# Nanobody design against Rpo11

The target is DNA-directed RNA polymerase subunit Rpo11 from Thermoplasmata.

Target sequence: MEIRKIKSTSNQLELEITGEDETLLNPITRVLLRYDDVEYASIIVDHPTSDKRRLYIRMKKGSSRDPITALEEAIKEARGELEDFREQFQKNKTA

Starting nanobody, numbered sequentially like the target: DVQLQASGGGSVQAGGSLRLSCVASQNVGRFISMGWYRQVPGSQRERVALILGNFAAYAGSVEGRFTISRDNAKNSIYLQMNNLKPEDSAVYYCRALDEGEYWGQGTQVTVSS

All structures and binding effects described here are computed predictions, and none has been measured.

1. Problem: How does the starting nanobody respond to S33Y/E99Q? Solution: The mutant ranks far lower and cannot be placed reliably on the target. In the starting design, CDR1 Ser33 hydrogen-bonds to the target's helical Glu72, while CDR3 Glu99 only grazes target Lys76. Tyrosine may be too bulky for the serine's place, though the two replacements cannot be judged separately.

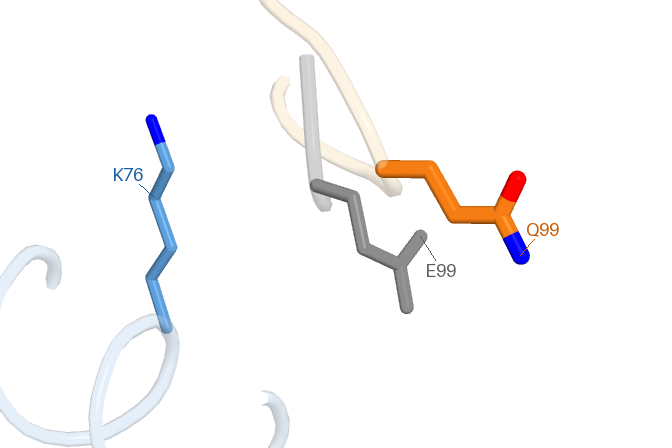
E99Q near target Lys76, overlaid on the earlier pose, with the old side chain gray, the new one orange and target residues blue. Only one of the repeated predictions is pictured each time, with dashes for its possible hydrogen bonds; the text counts only contacts that most of the models share.

2. Problem: What happens with S33D/L52F? Solution: The predicted loss is large, and the binding position becomes uncertain. Aspartate would put a negative charge beside target Glu72, where serine offers a hydrogen bond. Phenylalanine also enlarges CDR2 Leu52, which rests against target Ile75. Repulsion, crowding or both could be responsible.

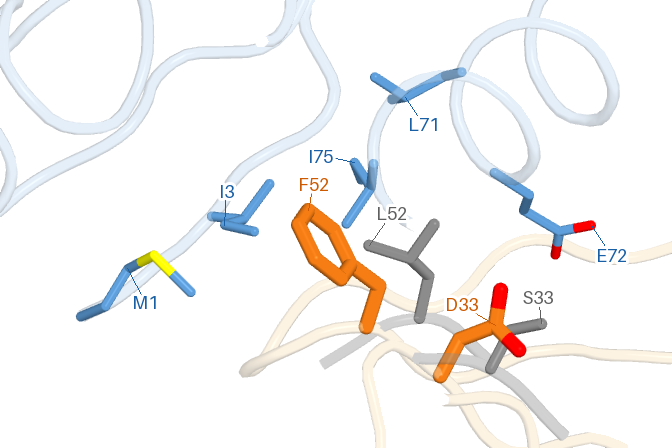
S33D/L52F with target Met1, Ile3, Leu71, Glu72 and Ile75.

3. Problem: How does I32F/E99K compare with the start? Solution: It is inferior by the score. In CDR1, Phe32 meets the same target residues as isoleucine (Ile75, Lys76 and Arg79), and Lys99 stays at the fringe of target Lys76. Elsewhere, binder Leu50 loses touch with target Glu72. The ring finds no new partner, but these contacts do not clearly explain the decline.

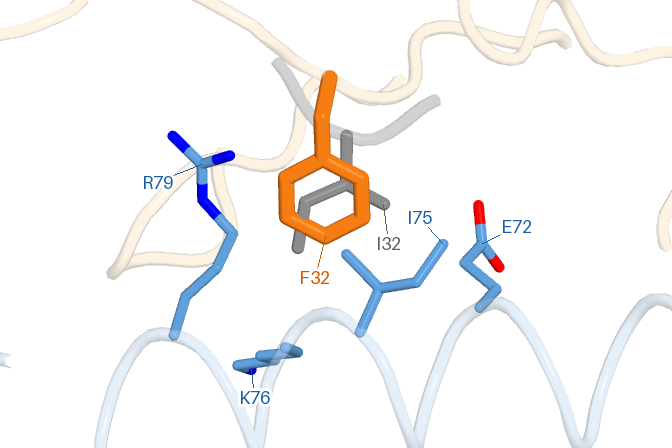
I32F with target Glu72, Ile75, Lys76 and Arg79.

4. Problem: What do the polar replacements I32R/S33N do in CDR1? Solution: The calculation strongly disfavors them and settles on no dependable complex. Arginine would bring positive charge toward target Lys76 and Arg79, in place of isoleucine's nonpolar contact. Asparagine can form hydrogen bonds, but may not reproduce the shorter serine's geometry at target Glu72.

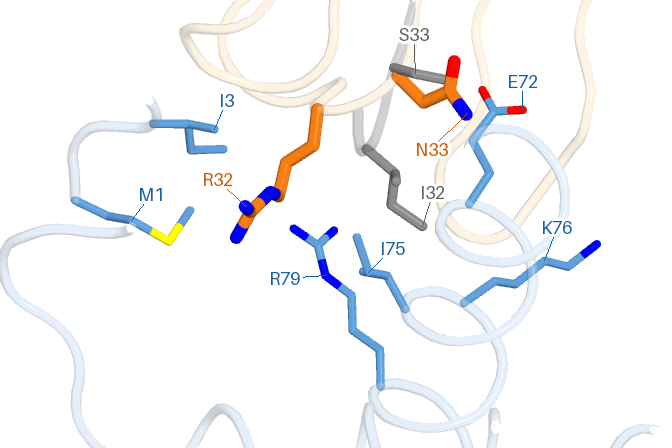
I32R/S33N overlaid on the earlier pose, with target residues including Glu72, Ile75, Lys76 and Arg79.

5. Problem: How does CDR3 take to R95Y/L97Y? Solution: The modelled interface deteriorates sharply, leaving no trustworthy arrangement. Both original residues engage target Glu72, Arg95 through a salt bridge and Leu97 through packing. The tyrosines remove the positive charge and add rings, a plausible mismatch for this acidic site.

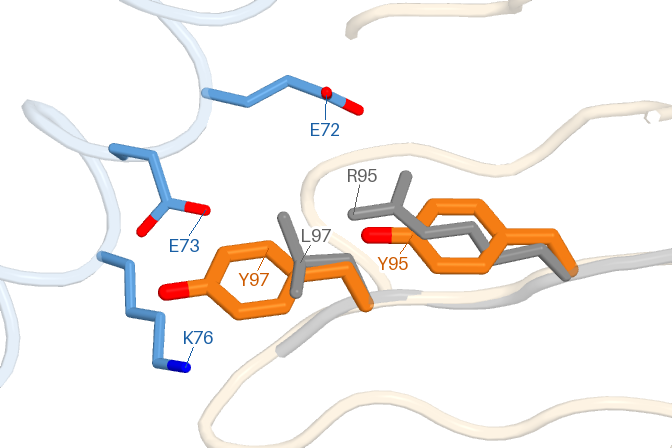
R95Y/L97Y overlaid on the earlier pose, with target Glu72, Glu73 and Lys76.

6. Problem: Where does R30D/I32E/D98Y rank? Solution: Far below the start, with its docking unresolved. Binder Arg30 and Asp98 originally just brush target Arg79 and Lys76, respectively. New acids might seem to suit those basic residues, but Glu32 also gives up a hydrophobic partner for target Ile75. That cost may dominate, although no replacement is isolated.

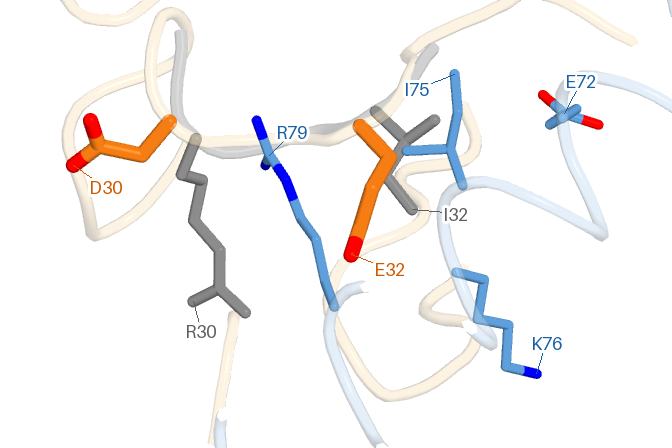
R30D and I32E with target Glu72, Ile75, Lys76 and Arg79.

7. Problem: What follows from L50R/L52N in CDR2? Solution: A large predicted loss, with no convincing placement of the nanobody. Leu50 normally lies against target Ile68 and Glu72, and Leu52 against target Ile75. Arginine could in principle pair with the glutamate, but making both positions polar probably leaves the helix's isoleucines poorly covered.

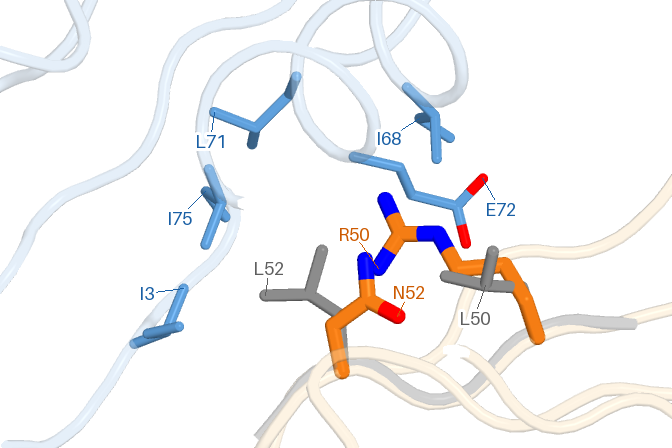
L50R/L52N overlaid on the earlier pose, with target Ile3, Ile68, Leu71, Glu72 and Ile75.

8. Problem: How does L52N/F55I fare? Solution: It ranks much lower, and the model cannot say where it sits. The original CDR2 Phe55 spans a mostly hydrophobic target patch: Ile3, Lys5, Leu13 and Leu15 on the strands, plus helical Ile68. Isoleucine may be too small to cover it, while Asn52 again removes the nonpolar partner of target Ile75.

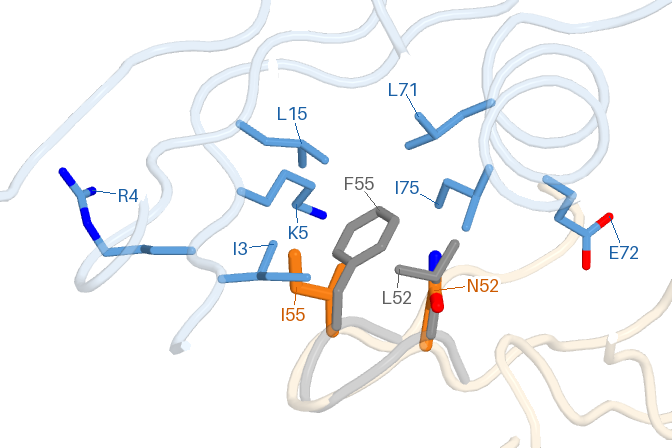
L52N/F55I overlaid on the earlier pose, with target residues including Ile3, Lys5, Leu15 and Ile75.

9. Problem: What is the effect of the aromatic pair R30W/R95F? Solution: The mutant is far inferior by the score and has no well-defined binding mode. Binder Arg30 has little contact to lose, whereas Phe95 cannot supply the salt bridge to target Glu72. Both mutants lacking Arg95 fare badly, which suggests its charge matters, though each carries another change.

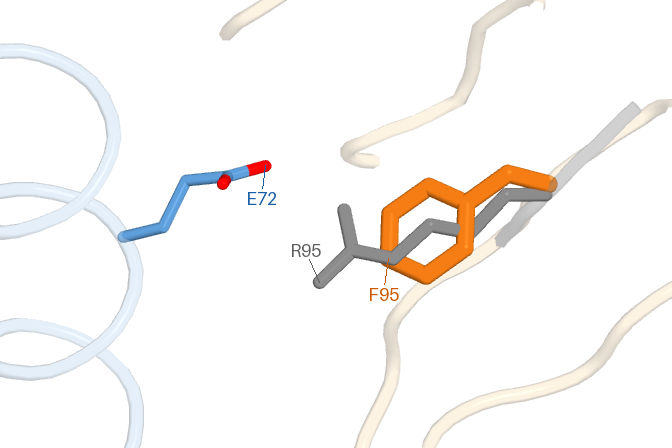
R95F overlaid on the earlier pose, beside target Glu72.

10. Problem: What does the calculation make of I32L/F55Y? Solution: It disfavors the pair heavily and finds no reliable fit. Leucine shifts the branch point of the side chain facing target Ile75, Lys76 and Arg79. Tyrosine adds a hydroxyl that could be awkward near target Leu13 and Leu15. The contacts do not explain so large an effect from such modest changes.

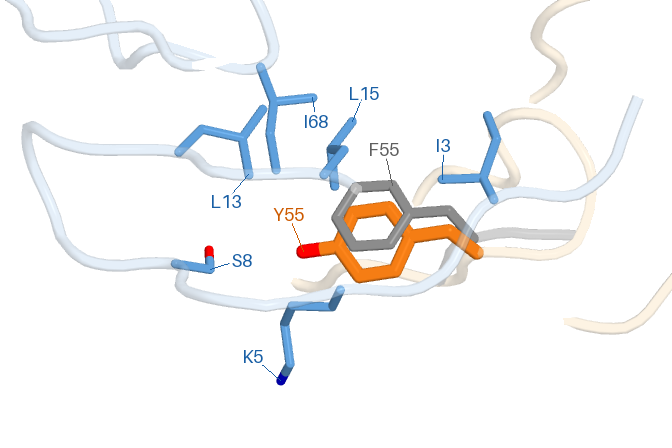
F55Y with target Ile3, Lys5, Ser8, Leu13, Leu15 and Ile68.

11. Problem: How does R30S/F55W measure up? Solution: The modelled interface improves, and this mutant becomes the running best. Trp55 retains phenylalanine's target partners, Ile3, Lys5, Leu13, Leu15 and Ile68, and its broader ring may cover them more fully. Ser30 remains marginal to target Arg79 but removes a like charge nearby. Either replacement could account for the gain, which comes despite binder Leu50 leaving target Ile68.

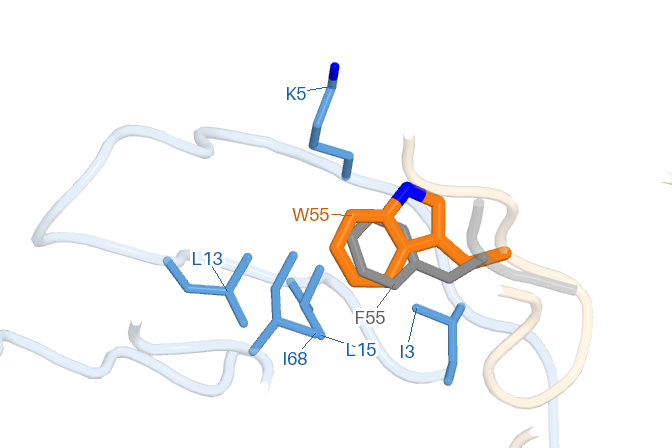
F55W with target Ile3, Lys5, Leu13, Leu15 and Ile68.

12. Problem: What does S30R/M34I/W55L do to the running best? Solution: The mutant ranks lower. Of tryptophan's target partners, Leu55 keeps only Ile3. The restored Arg30 hardly reaches target Arg79, and binder position 34 has no consistent target contact with either side chain. Reduced coverage of the hydrophobic patch is the likeliest cause.

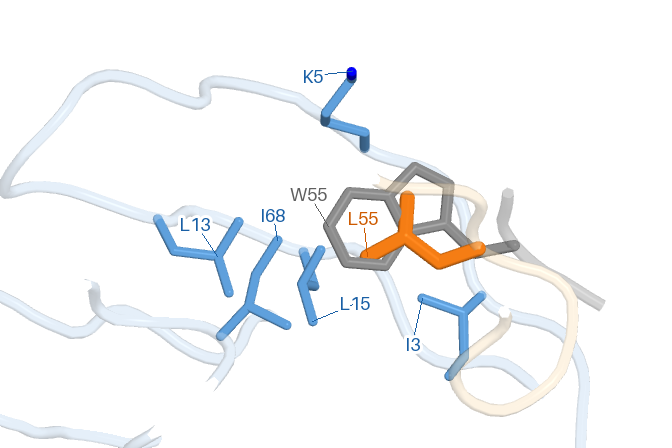
W55L, from the triple mutant, with target Ile3, Lys5, Leu13, Leu15 and Ile68.

13. Problem: And W55L/E99S, with Ser30 in place? Solution: This gives a predicted loss. Leu55 reaches target Ile3, Lys5 and Leu15 but misses Leu13 and Ile68, while Ser99 stays peripheral. Target Ile68 regains binder Leu50 and loses its packing with framework Arg47. Two declines sharing W55L support the inference that this patch prefers a large ring.

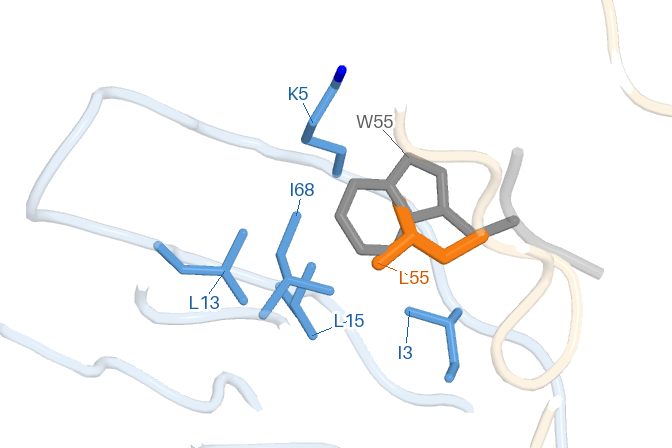
W55L, from the double mutant, with target Ile3, Lys5, Leu13, Leu15 and Ile68.

14. Problem: What comes of G53S/E99K? Solution: The calculation favors it, so both replacements join Ser30 and Trp55 in the running best. CDR2 Gly53 only skims target Ile3, whereas serine nestles against it and hydrogen-bonds to the backbone of target Met1. Binder Leu50 recovers target Ile68, while binder Leu52 loses a contact with target Leu71. Lys99 still just grazes target Lys76 and also appears in the lower-ranked third mutant, so Ser53 is the more plausible contributor.

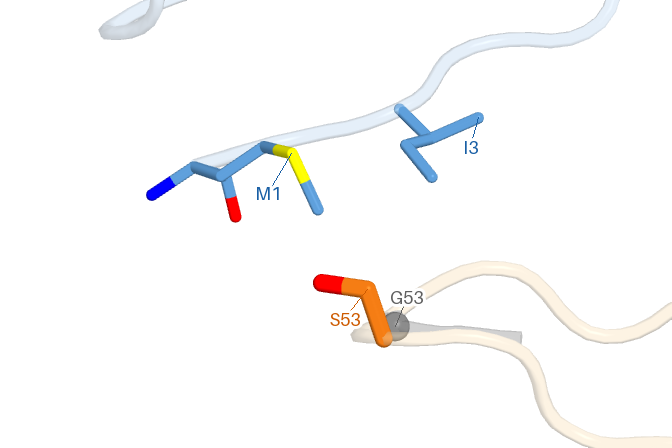
G53S with target Met1 and Ile3.

15. Problem: How does the running best respond to S33Q/A57P? Solution: It drops far in rank and no longer docks with any certainty. Glutamine may be too long to preserve Ser33's hydrogen bond to target Glu72. Ala57 makes only slight contact with target Ile68, but proline could distort the CDR2 backbone. Every mutant replacing Ser33 suffers a large predicted loss, always alongside another replacement.

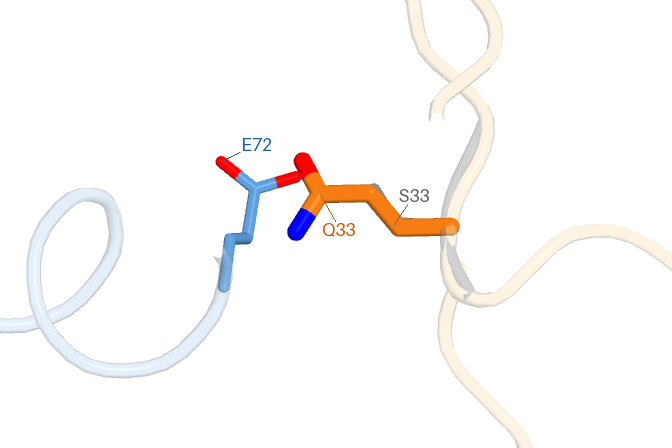
S33Q overlaid on the earlier pose, beside target Glu72.

16. Problem: What is the result of L52F/N54L in CDR2? Solution: The modelled interface deteriorates greatly. Leu54 keeps asparagine's contact with target Glu2 but loses its hydrogen bond to the backbone of target Ile3. Phe52 meets target Ile68 and Glu72 instead of Ile75. Binder Leu50 shifts from target Ile68 to Glu72, and a salt bridge between binder Asp98 and target Arg79 disappears. The lost bond and rearranged packing may both contribute.

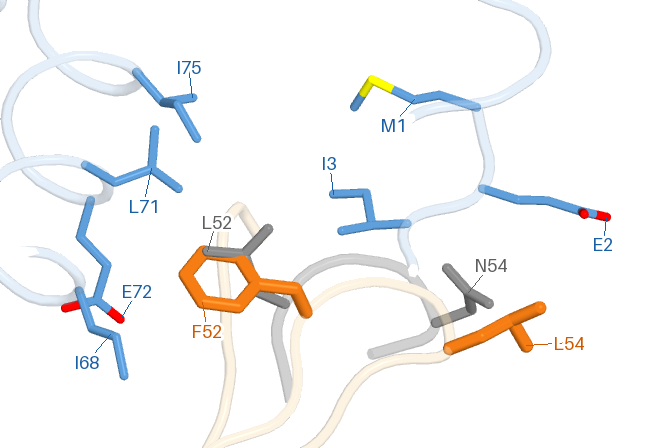
L52F/N54L with target residues including Glu2, Ile3, Ile68, Glu72 and Ile75.

17. Problem: How does V28I/G29S/A57I compare? Solution: It is superior by the score, and all three replacements pass into the running best. Ile57 makes real contact with target Ile68, a hydrophobic match that alanine scarcely reaches, while binder Leu50 trades target Ile68 for Glu72. CDR1 positions 28 and 29 have no lasting target contact before or after, yet the neighboring Ser30 gains a backbone hydrogen bond to target Arg79. Added packing and a reshaped loop are both possible explanations.

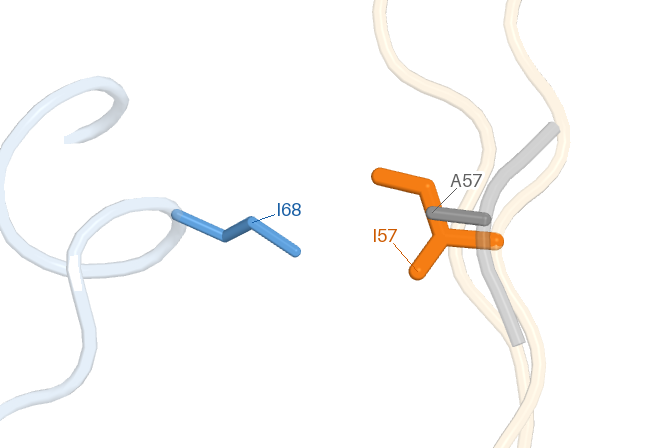
A57I beside target Ile68.

18. Problem: What changes with L50Y/S53M? Solution: The predicted loss is large. Tyr50 touches target Ile68 instead of Glu72, which binder Leu52 now contacts. Met53 lies against target Met1 and Ile75 but gives up serine's hydrogen bond to the Met1 backbone and its contact with Ile3. Binder Asn54 also loses target Glu2 and its bond to the Ile3 backbone. The bulkier side chains seem to displace CDR2 from the target's N-terminal segment.

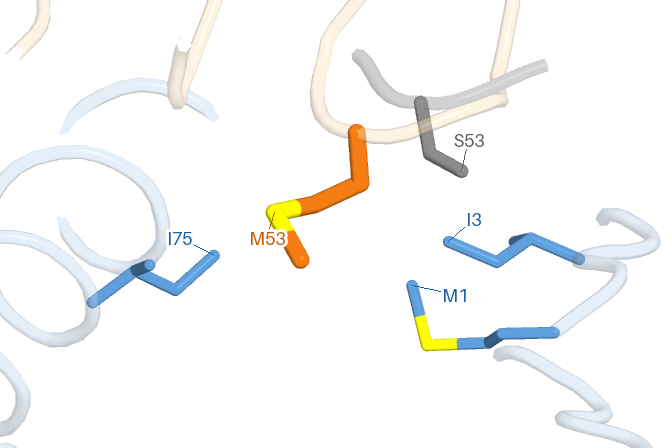
S53M with target Met1, Ile3 and Ile75.

The overall best is mutant 17, which carries V28I/G29S/R30S/G53S/F55W/A57I/E99K. It ranks far higher than the start, and its interface is predicted with confidence.

Final sequence: DVQLQASGGGSVQAGGSLRLSCVASQNISSFISMGWYRQVPGSQRERVALILSNWAIYAGSVEGRFTISRDNAKNSIYLQMNNLKPEDSAVYYCRALDKGEYWGQGTQVTVSS

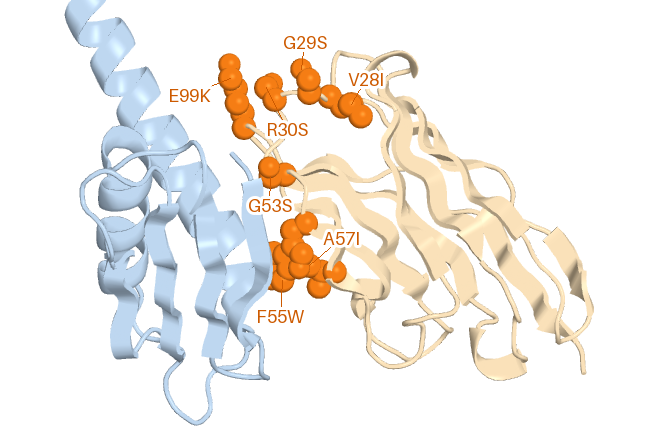
The whole final complex, with the target pale blue, the nanobody pale orange and side chains that differ from the start as orange spheres.

For this target, the predictions favor a large aromatic residue, tryptophan, at binder position 55, covering target Ile3, Lys5, Leu13, Leu15 and Ile68. Beside it, they favor the compact polar residues Ser53 and Asn54, which hydrogen-bond to the backbone of target Met1 and Ile3. Aliphatic binder residues supply further packing: Ile32 against Ile75, Lys76 and Arg79, Leu50 against Glu72, Leu52 against Ile3 in the final model, and Ile57 against Ile68.

Target Glu72 appears best served by the binder's small Ser33, positive Arg95 and nonpolar Leu97. Binder Ser30 reaches target Arg79 through its backbone. Framework Arg47, never varied, forms a salt bridge with target Asp66, hydrogen-bonds to Thr69 and touches Ile68.

The predictions disfavor mutants that enlarge Ser33, remove Arg95's charge, put polar or aromatic residues at binder positions 32, 50 or 52, exchange Ser53 or Asn54 for larger hydrophobic residues, or shrink the ring at 55 to an aliphatic chain. Because every mutant combines replacements, these preferences remain inferences about the individual positions.